Designing a minibinder against a Bacillaceae spore coat protein

Target spore coat protein: MTKNLGTHEALELHEYLVFKNITLTKSATMSKLVQDGELKTILEQDAEMGVRHIETLQQFIANRGMQQ

Starting binder: SGEEKREVAREAREQIESLEEIRRLGPFNPEGVREAAEDFEQSLEILRFLARRLDEDDDLDDDRRRELAELIEMAAEFIERLLEILRSMARAQ

Backbone model:
Amino acid sequence: MTKNLGTHEALELHEYLVFKNITLTKSATMSKLVQDGELKTILEQDAEMGVRHIETLQQFIANRGMQQ
Amino acid sequence: SGEEKREVAREAREQIESLEEIRRLGPFNPEGVREAAEDFEQSLEILRFLARRLDEDDDLDDDRRRELAELIEMAAEFIERLLEILRSMARAQ
């Protein structure tokens, strides 16, 4: 089976990724600007997980156009 | 839709206000400013990717395509605004 996303799912994922991208900037900003070691570490881990989630979800969008 | 746009606008206002407060009051990590700017440039690339895939997807309804394109544009303007603030902070160093 080569199809991963339907039209409705693709629209929902686009909306989700836009919003996730914006909320990730909050974590990234705080992790880079905070100087407290423990807080900085927690925020860096949160931002790193968010980046990985976005990268994984982007593949579903990328692969949709390749499945005809 | 209108609700998604309001959510993006609310989040954008909160993040801009927070970053401007950090800029005004300090202290902030000078190297972190450059790193944050690099991350935000990456976010803009993600938005450009989404816009290209949206434009290329022939199966999507035109009205929904237009609504999503507007949402992407709003998000890009927000991130560019954050980049301006970060670059201003870098120059103050």
């Amino acid at each position: 089976m080569t199809k991963n996303l339907g039209t409705h799912e693709a629209l929902e994922l686009h909306e989700y990724l836009v919003f996730k991208n914006i909320t990730l900037t909050k974590s990234a900003t705080m992790s880079k600007l905070v100087q407290d070691g423990e807080l900085k570490t927690i925020l860096e881990q949160d931002a790193e997980m968010g980046v990985r989630h976005i990268e994984t979800l982007q593949q579903f969008i990328a692969n949709r156009g390749m499945q005809q | 839709s209108g609700e998604e746009k309001r959510e993006v606008a609310r989040e954008a206002r909160e993040q801009i206000e927070s970053l401007e407060e950090i800029r005004r009051l300090g202290p902030f990590n000078p190297e972190g400013v450059r790193e944050a700017a690099e991350d935000f440039e990456q976010s803009l690339e993600i938005l450009r990717f989404l816009a290209r895939r949206l434009d290329e997807d022939d199966d999507l309804d035109d009205d929904r395509r237009r609504e999503l394109a507007e949402l992407i544009e709003m998000a890009a303007e927000f991130i560019e605004r954050l980049l301006e603030i970060l670059r201003s902070m870098a120059r103050a160093q």

All structures and outcomes here are computed from models of the binding interface, not measured.

1. Q: Binder Glu4 (helix 1) sits against the like-charged target Glu15, and Leu50 (helix 2) touches target His14 and Leu17. What does Glu4Tyr + Leu50Asn do? A: The mutant is predicted to bind far more tightly and becomes the parent sequence. Tyr4 rests on Glu15, while Asn50 keeps the Leu17 contact and hydrogen-bonds to the side chain and backbone of His14. Relief of charge repulsion, the new bonds, or both may be responsible.

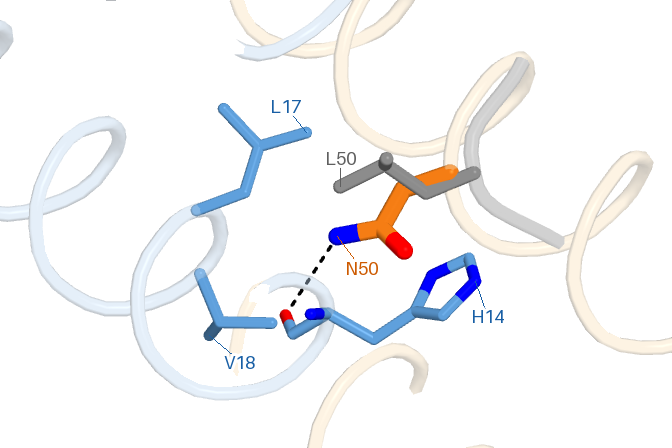
Leu50Asn beside target His14, Leu17 and Val18, with the old side chain gray, the new one orange and target residues blue. Each close-up shows one of several predicted models, with close polar atoms joined by dashes; the text counts only contacts that most of the models share.

2. Q: Binder Glu7 (helix 1) touches target Phe19, and binder Arg64 (helix 3) touches target Leu11. How does Glu7Ile + Arg64Trp fare? A: It ranks lower, so the parent sequence stays. Both contacts persist and Trp64 also reaches target Thr7, which leaves the decline unexplained.

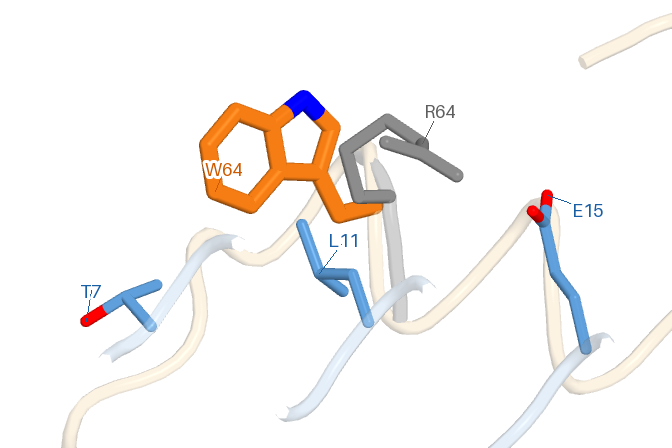
Arg64Trp near target Thr7, Leu11 and Glu15.

3. Q: In binder helix 2, Phe40 meets target Thr25 and Arg53 meets target Ile61, while Ile79 (helix 3) lies against target Ile22 and Thr25. What follows from Phe40Ala + Arg53Lys + Ile79Arg? A: Predicted binding is weaker. Lys53 and Arg79 keep their partners, but Ala40 loses contact, and binder Gln15 loses hydrogen bonds to target Thr25 and Lys26. A looser fit around Thr25 is a plausible cause.

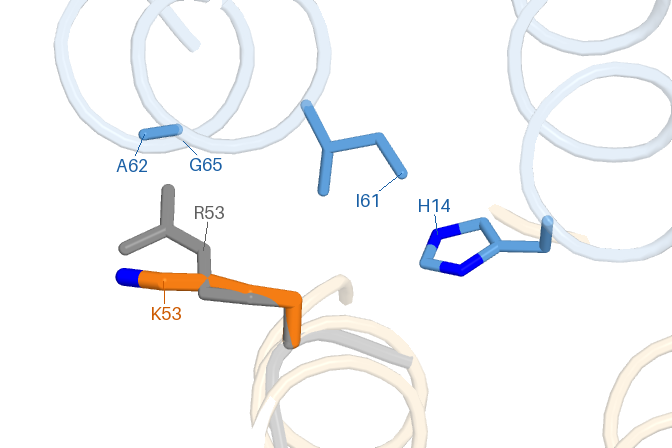
Arg53Lys with target His14, Ile61 and Ala62.

4. Q: Binder Val33 and Leu54, both in helix 2, contact target Leu33 and His14 respectively. What happens with Val33Tyr + Leu54Tyr? A: This mutant ranks far lower and cannot be placed reliably on the target. One or both rings may be too bulky, though no dependable contacts are available to confirm it.

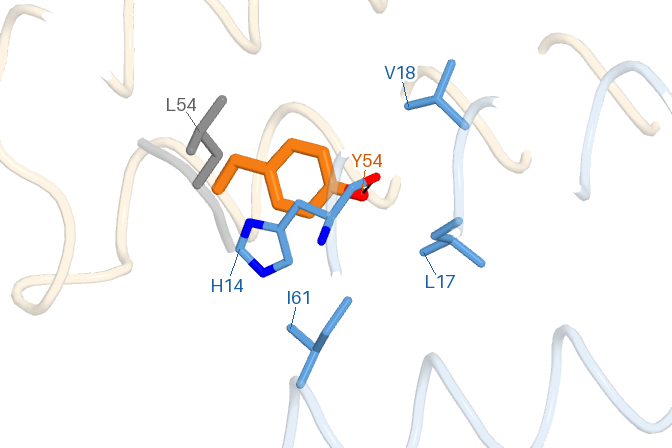
Leu54Tyr with target His14, Leu17, Val18 and Ile61.

5. Q: Binder Arg53 (helix 2) leans on target Ile61. What is the effect of Arg53Leu alone? A: It is predicted to destabilize the complex greatly. Leu53 touches target Gln58, Ile61 and Ala62, but binder Phe49 loses Ile61, and binder Asn50 loses its bond to the target His14 backbone. Leucine seems to gain contacts at its neighbors' expense.

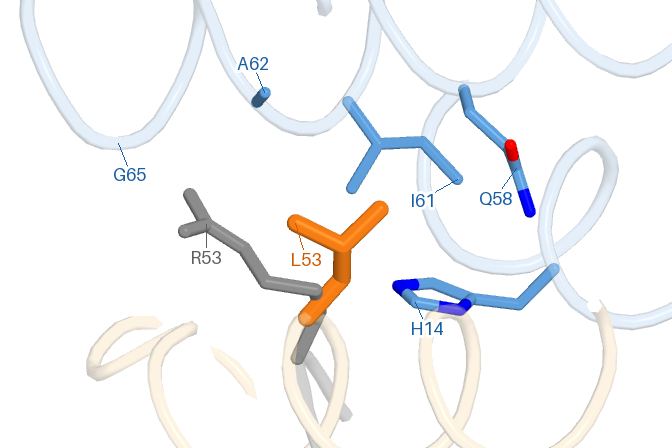
Arg53Leu among target Gln58, Ile61 and Ala62.

6. Q: In binder helix 1, Tyr4 touches target Glu15 and Leu25 has no stable partner, while Asn50 (helix 2) bonds to target His14. What does Tyr4Glu + Leu25Arg + Asn50Leu do? A: The mutant is predicted to bind much worse. Glu4 again faces a like charge, the His14 hydrogen bonds vanish, and Arg25 finds no partner. Undoing the first mutant's changes probably explains the loss, although Arg25 could contribute.

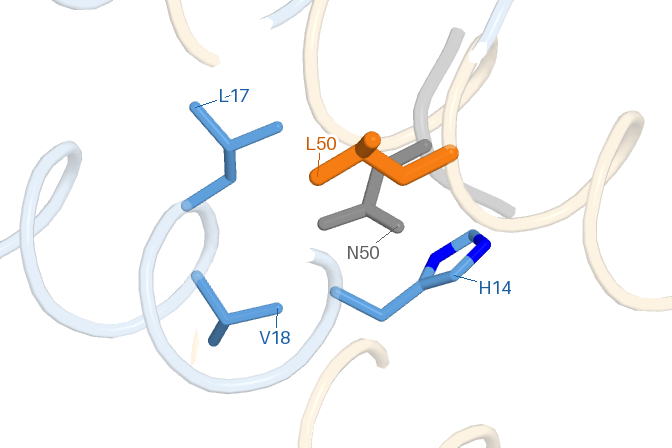
Asn50Leu beside target His14, Leu17 and Val18.

7. Q: Binder Phe40 (helix 2) rests on target Thr25. How does Phe40Ile compare? A: It is predicted to bind better and is carried forward. Ile40 keeps the Thr25 contact, binder Ile22 and Ala36 now reach target Met30 and Thr29 respectively, and binder Ser43 gains a hydrogen bond to target Asn21. Isoleucine may let the helices settle together while filling space that alanine could not.

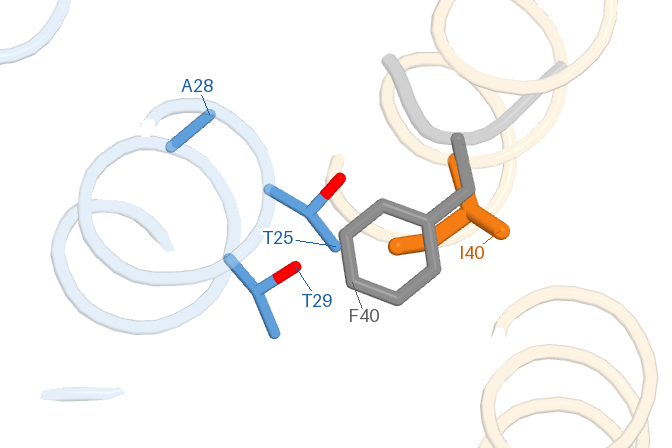
Phe40Ile facing target Thr25, Ala28 and Thr29.

8. Q: Binder Glu3 (helix 1) grazes target Glu15, and loop residue Asp57 forms a salt bridge with target Arg64 and a hydrogen bond with target Gln68. What about Glu3Arg + Asp57Thr? A: Much weaker binding is predicted. Neither new residue holds a steady contact. Uncharged threonine cannot replace the salt bridge, a likely cost, though the two changes are not tested separately.

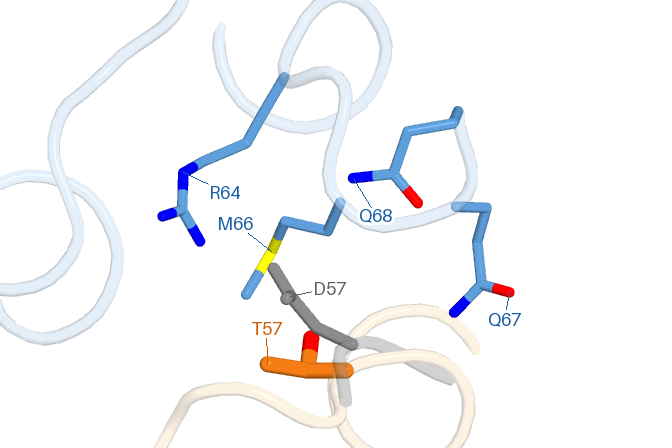
Asp57Thr near target Arg64 and Gln68.

9. Q: Binder Ile22 (helix 1) touches target Met30, and Ser43 (helix 2) hydrogen-bonds to target Asn21. Where does Ile22Val + Ser43Thr rank? A: It ranks lower than the parent sequence. Val22 loses Met30, and Thr43 touches target Asn21 and Leu24 without the hydrogen bonds. Valine's shorter reach or crowding by threonine's methyl group could be responsible.

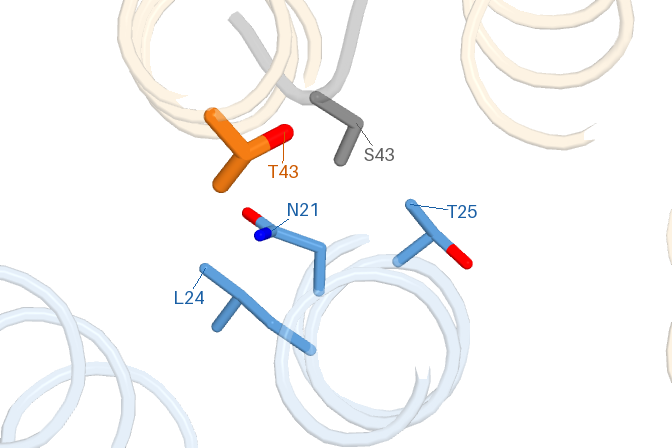
Ser43Thr with target Asn21, Leu24 and Thr25.

10. Q: Binder Leu47 (helix 2) lies against target Asn21. What does Leu47Trp do? A: The mutant is predicted to bind worse. Trp47 only brushes Asn21, binder Asp57 loses its bond to target Gln68, and binder Ile79 loses target Ile22. The large ring probably fits poorly and shifts the binder.

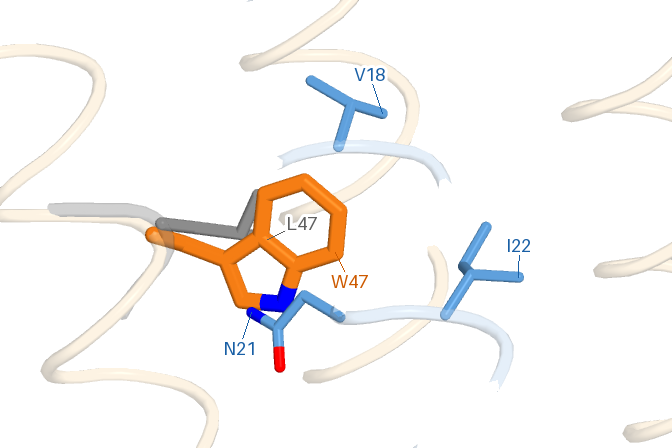
Leu47Trp near target Val18, Asn21 and Ile22.

11. Q: Binder loop residue Asn29 skims target Gln35, Phe49 (helix 2) contacts target Gln58 and Ile61, and Leu86 (helix 3) has no steady partner. What comes of Asn29His + Phe49Leu + Leu86Tyr? A: Predicted binding is about the same, and the parent sequence stays. His29 makes no lasting contact and Leu49 only grazes Gln58, but Tyr86 reaches target Thr29 and Leu33. Gains and losses may cancel.

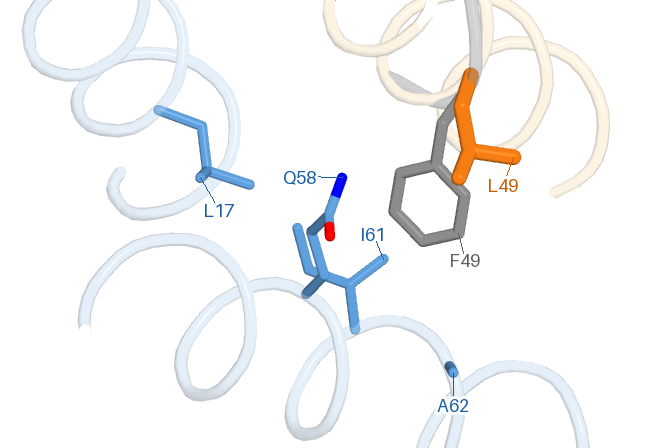
Phe49Leu with target Leu17, Gln58, Ile61 and Ala62.

12. Q: Binder Glu11 (helix 1) touches target Ile22 and forms a salt bridge with target Lys26. How does Glu11Met fare? A: It ranks about level and is not kept. Met11 retains the Ile22 contact without the salt bridge, suggesting that this charge pair adds little.

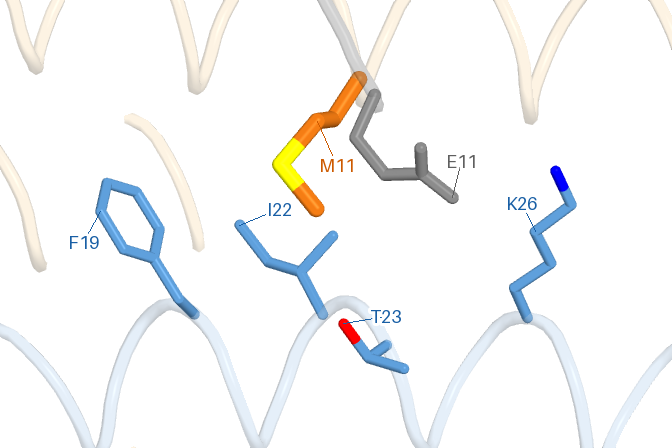
Glu11Met beside target Phe19, Ile22 and Lys26.

13. Q: Binder Leu54 (helix 2) touches target His14, while Phe78 and Ile79 (helix 3) touch target Ile22. What is the effect of Leu54Val + Phe78Leu + Ile79His? A: The combination is predicted to stabilize the complex and becomes the parent sequence. All three keep their partners, His79 adds a hydrogen bond to target Thr25, and binder Pro27 and Phe28 gain contacts with target Gln35 and Leu33 respectively. A polar partner may suit Thr25, but no single change can be credited.

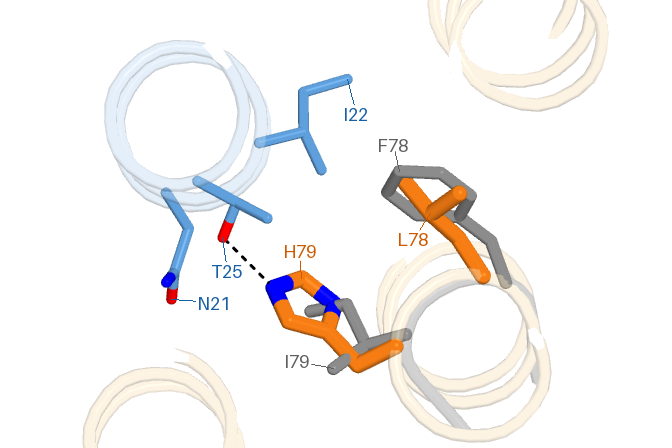
Ile79His and Phe78Leu with target Asn21, Ile22 and Thr25.

14. Q: Binder Tyr4 (helix 1) now spans target Glu15, Tyr16 and Phe19, and Ile46 (helix 2) contacts target Asn21 and Ile54. What happens with Tyr4His + Ile46Ala? A: This mutant is predicted to bind far more weakly. His4 hydrogen-bonds to Glu15 and keeps Phe19 but loses Tyr16, while Ala46 hardly reaches the target. Lost packing probably outweighs the added hydrogen bonding.

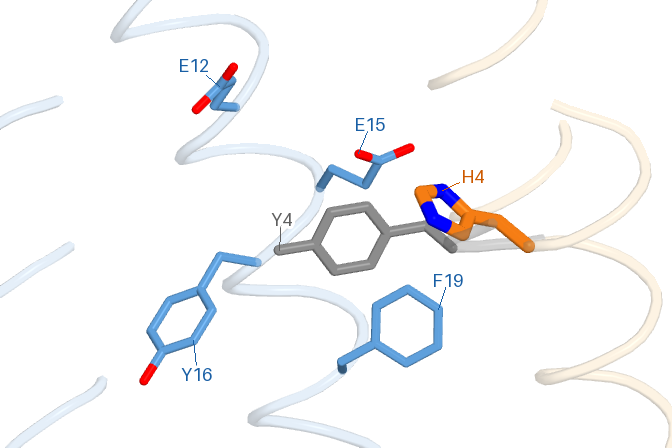
Tyr4His near target Glu15, Tyr16 and Phe19.

15. Q: Binder Glu11 (helix 1) meets target Ile22 and Lys26, and Ala36 (helix 2) sits against target Thr29 and Lys32. Where does Glu11Lys + Ala36Trp rank? A: It ranks far lower, and no trustworthy bound arrangement emerges. Tryptophan may not fit where alanine does, and Lys11 may repel Lys26, but both ideas are inferences.

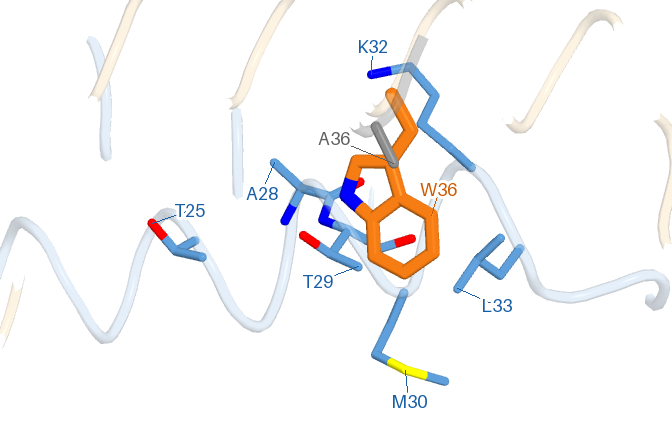
Ala36Trp overlaid on the parent sequence's pose, near target Thr29, Lys32 and Leu33.

16. Q: Binder loop residue Phe28 contacts target Leu33 and Gln35, Ser43 (helix 2) bonds to target Asn21 and Thr25, and Leu82 (helix 3) brushes Thr25. What does Phe28Tyr + Ser43Gln + Leu82Met do? A: Predicted binding is essentially unchanged, so the parent sequence stays. Tyr28 keeps the same contacts, and Met82 settles against Thr25. Gln43 trades the Thr25 bond for further bonding to Asn21 and touches target Leu24, possibly an even exchange.

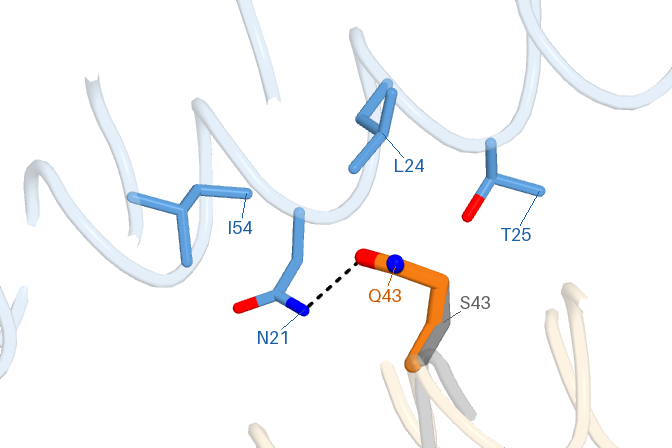
Ser43Gln with target Asn21, Leu24, Thr25 and Ile54.

The best design is mutant 13, which carries Glu4Tyr + Phe40Ile + Leu50Asn + Leu54Val + Phe78Leu + Ile79His. Its interface is confidently modelled, and it is predicted to bind far more tightly than the starting binder.

Final binder: SGEYKREVAREAREQIESLEEIRRLGPFNPEGVREAAEDIEQSLEILRFNARRVDEDDDLDDDRRRELAELIEMAAELHERLLEILRSMARAQ

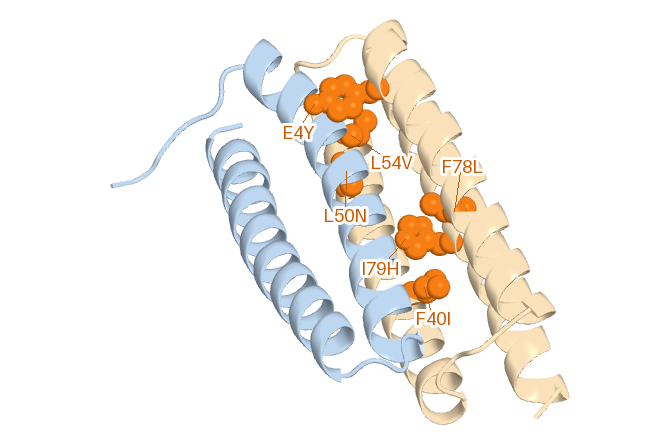
The final complex, with the target pale blue, the binder pale orange and side chains that differ from the start as orange spheres.

The predictions favor a binder whose helix 2 runs along the target, supported by helices 1 and 3. The strongest evidence is for binder Tyr4 and Asn50 together: an uncharged ring over target Glu15, Tyr16 and Phe19, and an amide bonding to target His14. Near target Thr25, they favor a medium-sized hydrophobic residue at binder position 40 and, less certainly, His79 alongside Val54 and Leu78.

They also favor keeping the binder's small Ala36, its aliphatic Ile46 and Leu47, its Arg53, a residue at 43 that hydrogen-bonds with target Asn21, and an acid at 57 facing target Arg64, though several of these preferences rest on combined changes. They disfavor leucine at binder position 53, tryptophan at 47 and probably large rings at 33, 36 or 54, as well as like charges facing target Glu15 or Lys26.